A nanobody against Calcium-binding protein P

The surface in question on Calcium-binding protein P, from Bacteroidales, is built from strands and adjoining loops, including the end of the chain shown, which may be one domain of the protein. It mixes tyrosines and aliphatic side chains with both acidic and basic groups. All structures and outcomes here come from computation, and none has been measured.

Target sequence: MTIKQKIAIWSAGLLCSTFISCNETACPLNNTVMAQFNFYRMSEGGTEAIQLLDTLTVTAVGTDSVLINRDVSAQSIQIPLSYARPTDTLSLRYANDNGRVVYDTLIITKESYQQFEAPECPTVTFHQIKAIRSTHRYIDTVQIVNPNIDYNATENFKIVFYTTE

Starting nanobody, 114 residues: QVQLVESGGGLVQAGGSLRLSCAASGSIFDYENVGWYRQAPGKQRELVAAITIMGRLKYADSVKGRFTLSRDNAKNTVYLQMNSLKPEDTAVYYCNVRRRDSYWGQGTQVTVSS

A model of the two together, with the target as the first chain:
Amino acid sequence: MTIKQKIAIWSAGLLCSTFISCNETACPLNNTVMAQFNFYRMSEGGTEAIQLLDTLTVTAVGTDSVLINRDVSAQSIQIPLSYARPTDTLSLRYANDNGRVVYDTLIITKESYQQFEAPECPTVTFHQIKAIRSTHRYIDTVQIVNPNIDYNATENFKIVFYTTE
Amino acid sequence: QVQLVESGGGLVQAGGSLRLSCAASGSIFDYENVGWYRQAPGKQRELVAAITIMGRLKYADSVKGRFTLSRDNAKNTVYLQMNSLKPEDTAVYYCNVRRRDSYWGQGTQVTVSS
């Protein structure tokens, strides 16, 4: 190999390294957005944050994907919503130590849109919540607190459960 | 419409026992929060015992260890076994089913004489 051939090989190797480095900057590491649900009961002065005493499993109906598997003492859940469907249907399964099982359903209507950050970064899907409703076996009511499902880790929904009080 | 019928009240000497029953129309107790409340003359109605839809039991501190709540879903009936009764337990006892709205029975009188 001539000196000119060695210089050309080293120069080409250096240029490839610089292009690779330029392609990895500026993208956020966290590109996942989740709907945040916090759990409450009704009390004298309004709502009060609680932990569920029962084991919670959350499943996406239609796909049968288990989103939360046997969560114990849950105070909240974070749920990814569908990119493709305008309606998410979630099954909430409550189970106790004695094998008793009770179900509620959440139905969430939203508009989904892609957020474009930069040409070199993957797109992220955000959601705007239009409506939420539920069954009422254990759930008293569900409230939309922040309808924007985006990078902000804020409370999107309150779930208020019945109490024996 | 839910109909609740209480029975089993009466007069009993202190230290005695009574068993209250609450029968409901239909298969409601398997799917609902159920409880017993009592109201003595001149006092506010208070929780005595409750069983949640998930089968968890809650008792007022004044009755723990003396009263036992149970549910027979096949008979749509809830029971309150009251042992070691005291004059302070004298009250009208009400069965309650808690849904979005509360449903109440007419009540059954329990009188404990010294």
């Amino acid at each position: 190999m001539t000196i000119k051939q060695k210089i050309a090989i080293w120069s080409a190797g250096l240029l490839c390294s610089t292009f690779i480095s330029c392609n990895e900057t500026a993208c956020p590491l966290n590109n996942t957005v989740m709907a945040q649900f916090n759990f409450y009961r009704m009390s004298e002065g309004g709502t009060e944050a609680i932990q569920l005493l029962d084991t919670l499993t959350v499943t996406a109906v239609g796909t049968d994907s288990v989103l939360i598997n046997r969560d114990v003492s849950a105070q909240s859940i974070q749920i990814p919503l569908s990119y493709a469907r305008p309606t998410d249907t979630l099954s909430l399964r409550y189970a106790n130590d004695n094998g008793r099982v009770v179900y509620d359903t959440l139905i969430i209507t939203k508009e989904s849109y892609q957020q474009f950050e930069a040409p070199e970064c993957p797109t992220v899907t955000f959601h705007q919540i239009k409506a939420i409703r539920s069954t009422h076996r254990y759930i008293d009511t569900v409230q939309i607190v922040n309808p924007n499902i985006d990078y902000n880790a804020t409370e999107n929904f309150k779930i208020v459960f019945y109490t024996t009080e | 419409q839910v109909q609740l019928v209480e029975s089993g009240g009466g007069l009993v000497q202190a230290g005695g026992s009574l068993r209250l029953s609450c029968a409901a129309s239909g298969s409601i107790f398997d799917y609902e929060n159920v409880g017993w409340y009592r109201q003595a003359p001149g006092k506010q109605r208070e929780l005595v015992a409750a069983i949640t839809i998930m089968g968890r039991l809650k008792y007022a501190d004044s009755v723990k260890g003396r009263f036992t709540l149970s549910r027979d879903n096949a008979k749509n009936t809830v029971y309150l076994q009251m042992n070691s009764l005291k004059p302070e337990d004298t009250a009208v006892y009400y069965c309650n089913v808690r849904r979005r709205d509360s449903y109440w029975g007419q009540g059954t009188q329990v009188t404990v004489s010294s």

Residues are numbered sequentially along each chain, without an antibody numbering scheme. Every replacement is in the binder, and each mutant is compared with the parent sequence, meaning the best design up to that point.

The first mutant combines D30L and E32I in CDR1 with R99K in CDR3. The starting nanobody cannot be placed reliably on the target, so the old residues have no contacts to describe. Predicted affinity rises sharply, and this becomes the parent sequence. Binder K99 hydrogen bonds to the backbone of target H136 and lies against target Y162, binder L30 makes a backbone hydrogen bond to target R100, and binder I32 has no consistent partner. Shedding two carboxylates may suit a partly hydrophobic site, but the three replacements share the credit.

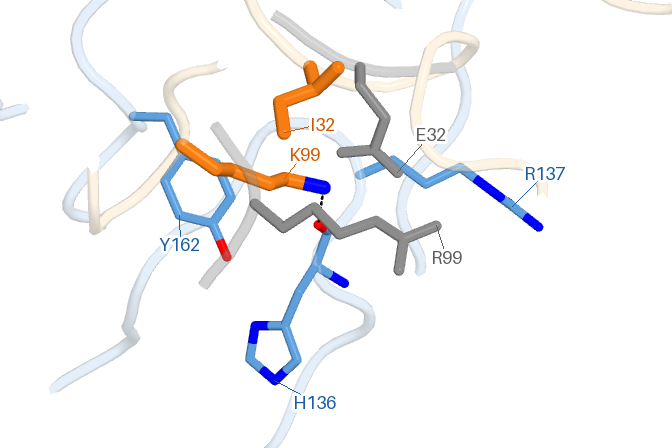
R99K and E32I near target H136, R137 and Y162, with old side chains in gray, new ones in orange and target residues in blue. Dashes in these pictures mark polar contacts in a single prediction; the text counts only contacts that most of the models share.

Next come L30I and Y31F in CDR1 with R56Q in CDR2. Binder L30 has its backbone bond to target R100, and Y31 rests on target V102 and R137. Binder R56 forms a salt bridge with target D54, and both leans on target L53 and hydrogen bonds to its backbone. This is a much poorer predicted binder, with no dependable pose. Glutamine cannot supply the salt bridge, a plausible cause, though the lost tyrosine hydroxyl or the branching at position 30 could also matter.

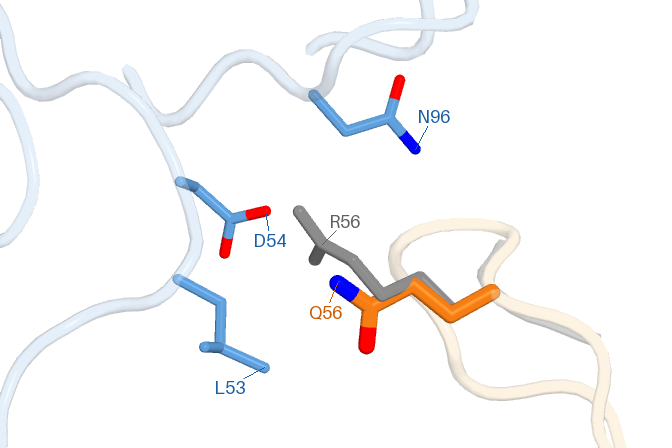
R56Q laid onto the parent's pose, beside target L53, D54 and N96.

Another mutant carries I53F, M54N and K99D. Binder I53 touches target Y138 and Y162 and makes a backbone hydrogen bond to target R100. Binder M54 nestles among target D54, Y94, A95, R100, V102 and Y138, with a backbone bond to target N96, while K99 meets target H136 and Y162. Predicted affinity falls steeply, and the placement becomes uncertain. Asparagine is probably too short and polar to stand in for methionine, and aspartate cannot donate lysine's hydrogen bond.

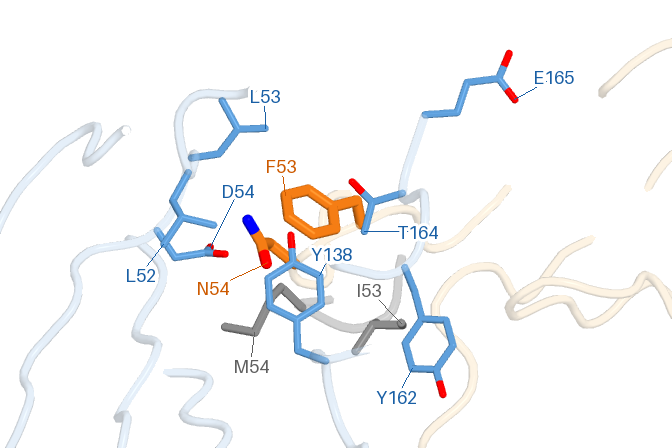
M54N and I53F laid onto the parent's pose, with target L53, D54, Y138 and Y162.

Y31H, G55I and R56K alter the tyrosine on target V102 and R137, a glycine that grazes target N96 and R100, and the arginine paired with target D54. Predicted affinity is far lower, and no clear binding mode emerges. Lysine keeps the charge, so charge at position 56 is not enough to preserve this combination. Isoleucine may crowd or strain the loop where glycine fitted, and histidine offers a smaller ring.

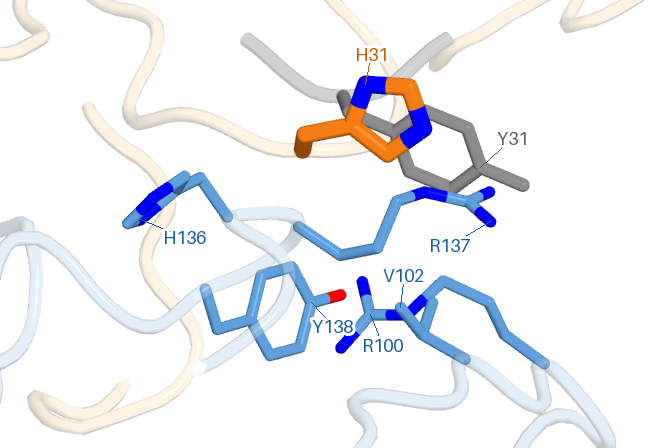
Y31H beside target R100, V102, R137 and Y138.

M54W, R56L and R100W replace the methionine beside target Y94 and V102, the arginine at target D54, and the CDR3 arginine that forms a salt bridge with target D140. The result is a far poorer predicted binder that the model cannot position with confidence. Both ion pairs are given up, and tryptophan may be too broad for the methionine's space.

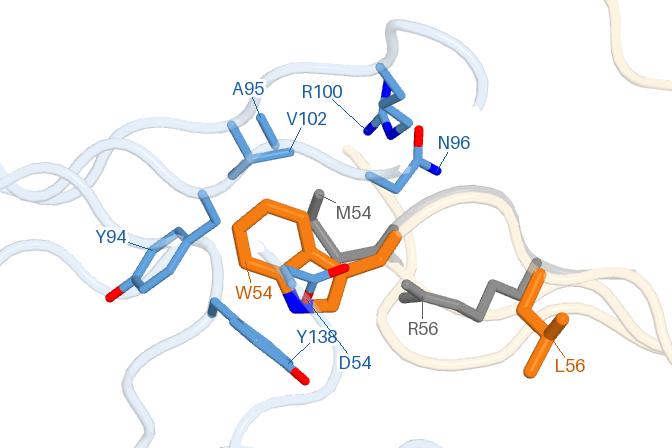
M54W and R56L laid onto the parent's pose, near target D54, Y94, N96 and V102.

R100L changes only the binder arginine paired with target D140. Predicted affinity drops a long way, and the pose is no longer well defined. With a single replacement the inference is firmer: this position seems to need a charged partner for the aspartate, which neither leucine nor the earlier tryptophan provides.

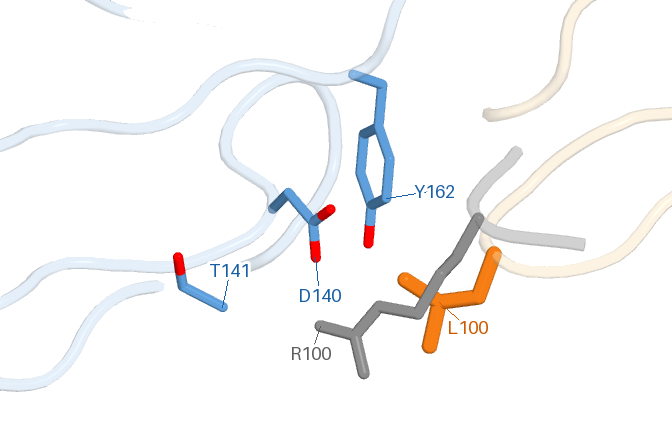
R100L laid onto the parent's pose, with target D140, T141 and Y162.

I53F returns alongside M54F and K99R. The old isoleucine contacts target Y138 and Y162, the methionine sits against the strand bearing target Y94 to N96, and the lysine reaches the backbone of target H136. This mutant is a much poorer predicted binder and has no settled position on the target. A rigid ring may fit badly where methionine can bend, although either of the other replacements could be responsible.

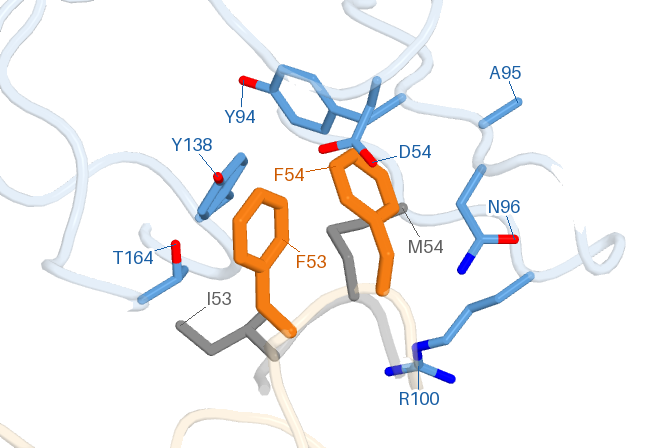
M54F and I53F laid onto the parent's pose, among target Y94, N96, R100 and Y138.

I53T, alone, changes the CDR2 residue lying against target Y138 and Y162. Predicted affinity is much lower, and the complex cannot be modelled reliably. Threonine keeps the branched shape but is smaller and more polar, which suggests that position 53 needs hydrophobic bulk.

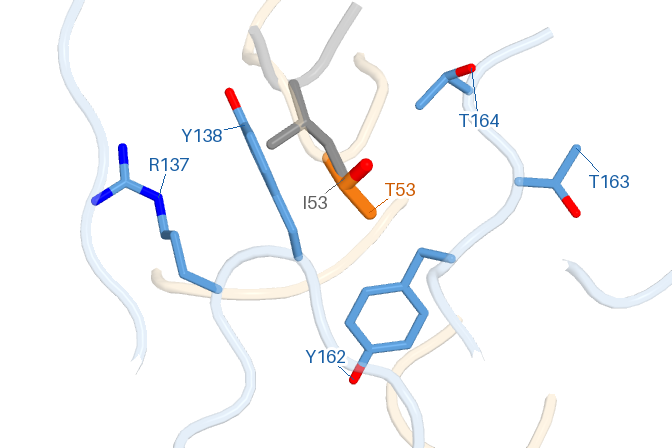
I53T near target R137, Y138, Y162 and T164.

The following mutant brings together L30D, N33K and I53L. Binder L30 bonds through the backbone to target R100, N33 hydrogen bonds to the backbone of target T163, and I53 meets the two target tyrosines. It is a better predicted binder and takes over as the parent sequence. Binder L53 keeps the backbone bond to target R100 but now sits against target V102 and R137. Binder K33 brushes target T164 and E165, and the restored D30 makes no lasting contact. Leucine may fit better, or lysine may benefit from the acidic end of the target chain; the effects cannot be separated. Leucine at position 30 is evidently dispensable here.

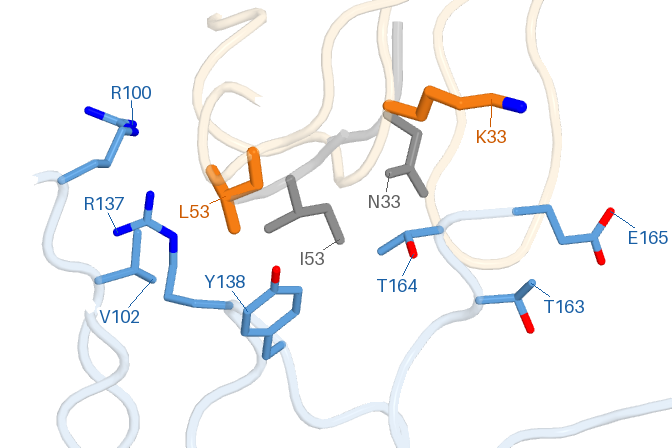
I53L and N33K with target V102, R137, T164 and E165.

In this parent sequence, binder I32 has settled against target Y138, Y162 and T164. With I32T, predicted affinity falls. Threonine retains only the contact with target Y162, and binder R98 loses its hydrogen bond to the backbone of target T163. Binder K58 gains a bond to the backbone of target T164 and binder R100 a contact with target Y162, but these apparently do not make up for less nonpolar surface against the tyrosines.

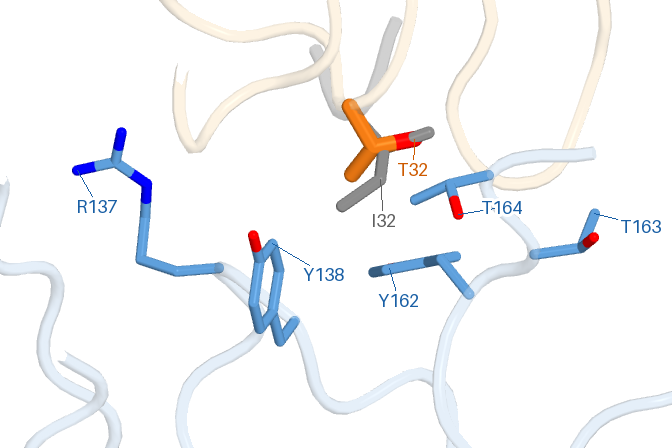
I32T beside target Y138, Y162, T163 and T164.

L53F puts a ring in place of the leucine on target V102 and R137. Predicted affinity is higher, and the mutant becomes the parent sequence. Binder F53 keeps those contacts and the backbone bond to target R100, and adds target Y138. Elsewhere, binder K33 closes against target E165 and binder R100 against target Y162. The larger side chain probably covers this patch more fully. Phenylalanine was also present in two unsuccessful mutants, which points to their replacements at 54 and 99, or their different parent sequence, as the trouble.

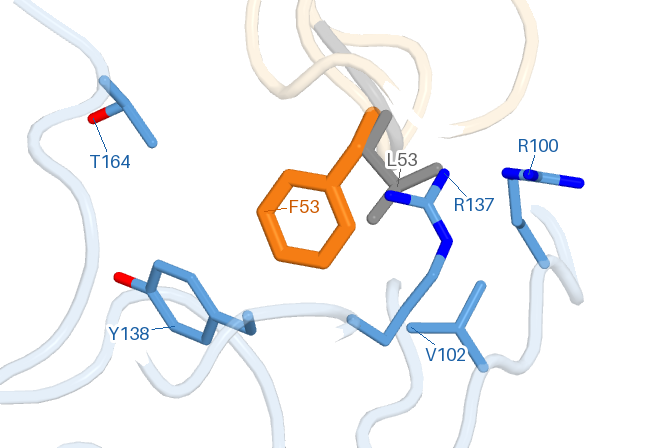
L53F with target R100, V102, R137 and Y138.

F29V, G55T and R98S are tried together. Binder F29 makes a backbone hydrogen bond to target R137, and G55 just reaches target R100. Binder R98 lies along target T163 and hydrogen bonds to the backbones of target T163 and E165. Predicted affinity falls heavily, leaving no trustworthy pose. Serine probably cannot span the distance to the target's tail, and the other two replacements may disturb their loops.

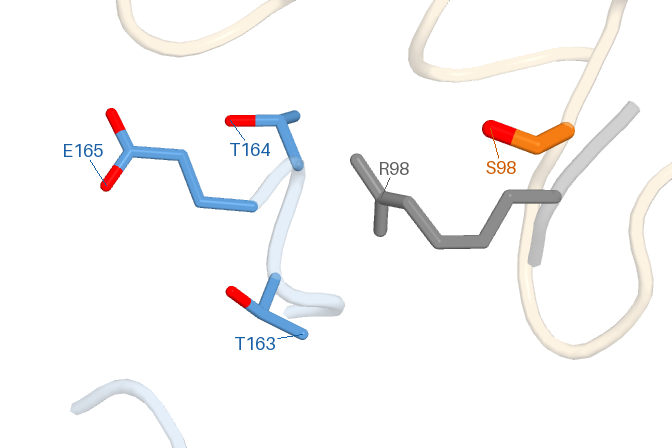
R98S near target T163, T164 and E165.

F29K, R56W and R98N affect the binder residues that meet target R137, target L53 and D54, and the target's tail, respectively. This is a far poorer predicted binder, and its orientation is unresolved. Losing two arginines could release the interface at separate points, while lysine at 29 may disrupt the loop or repel target R137.

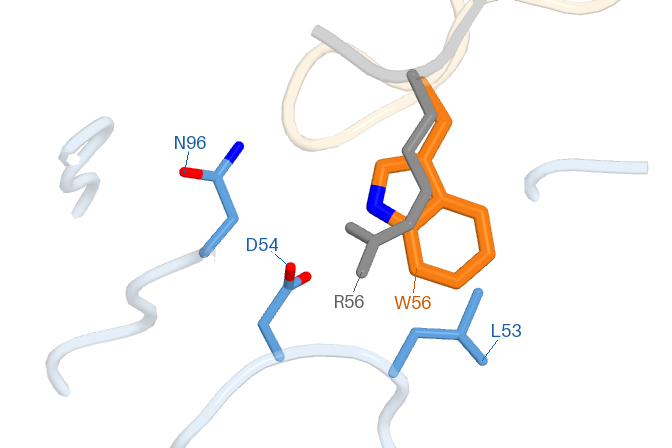
R56W laid onto the parent's pose, beside target L53, D54 and N96.

In the mutant with T52S, F53G and R98Y, the old threonine only skims target T164, the phenylalanine covers target V102, R137 and Y138, and the arginine bonds to the tail. Predicted affinity is far lower, with no convincing placement. Glycine removes the hydrophobic bulk that position 53 appears to need, and tyrosine is unlikely to reproduce arginine's hydrogen bonds.

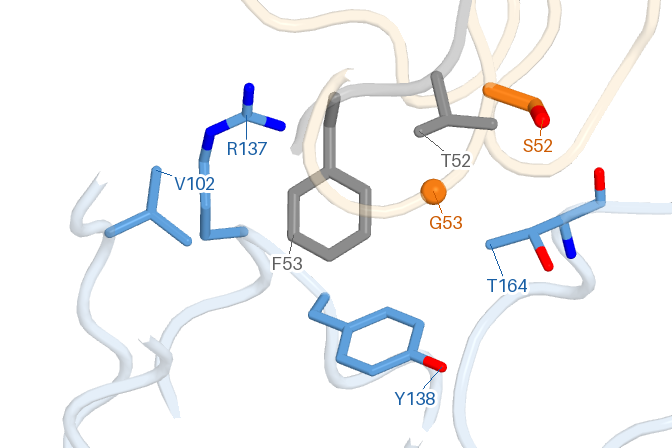
F53G and T52S laid onto the parent's pose, with target V102, R137, Y138 and T164.

R56K, R98K and K99R exchange one basic residue for another at the contacts with target D54, the target's tail and target H136. The mutant is a much poorer predicted binder, again without a reliable pose. Since net charge is unchanged, side-chain geometry is the likely issue in at least one place: arginine's flat guanidinium group and lysine's compact amine donate hydrogen bonds differently.

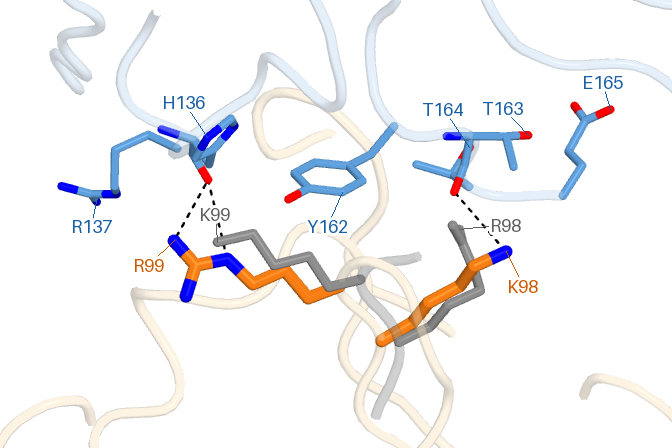
R98K and K99R near target H136, Y162, T163 and E165.

I32E puts the original glutamate back where isoleucine contacts target Y138, Y162 and T164. Predicted affinity falls sharply, and the model no longer finds a definite pose. A carboxylate is probably costly to bury against these rings. Together with the milder loss for threonine, this suggests that E32I contributed to the first mutant's gain.

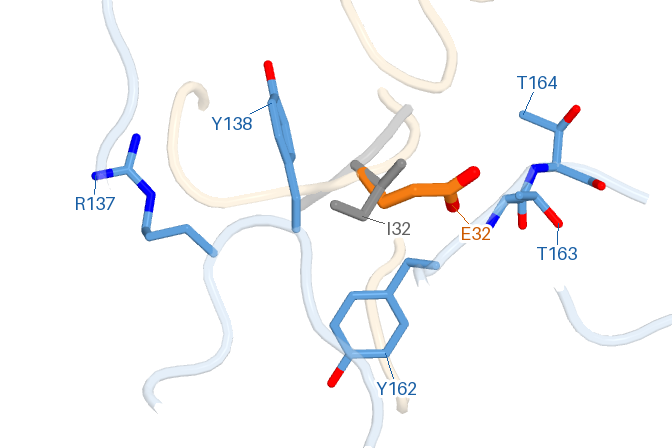
I32E beside target R137, Y138, Y162 and T164.

The best design overall is the L53F mutant, which differs from the start by E32I, N33K, I53F and R99K. It is a far better predicted binder than the starting nanobody, and its interface is modelled with confidence.

Final sequence: QVQLVESGGGLVQAGGSLRLSCAASGSIFDYIKVGWYRQAPGKQRELVAAITFMGRLKYADSVKGRFTLSRDNAKNTVYLQMNSLKPEDTAVYYCNVRKRDSYWGQGTQVTVSS

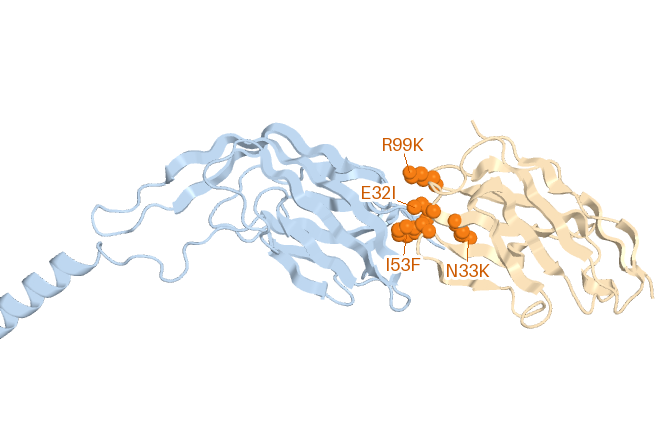
The final complex, with the target pale blue, the binder pale orange and the side chains that differ from the start as orange spheres.

Against this target, the predictions favor a hydrophobic core flanked by basic side chains. Single replacements give the clearest evidence: isoleucine at binder position 32 against target Y138 and Y162, a large nonpolar residue at 53, preferably phenylalanine, over target V102, R137 and Y138, and arginine at 100 for target D140. The predictions also favor keeping binder M54 beside target Y94 to N96, R56 at target D54, R98 and K33 along the target's tail, and K99 at target H136, though these were only ever changed in combination. They argue against polar or acidic residues at 32, small ones at 53 and loss of the charge at 100, and, less directly, against enlarging binder G55 or treating lysine and arginine as interchangeable.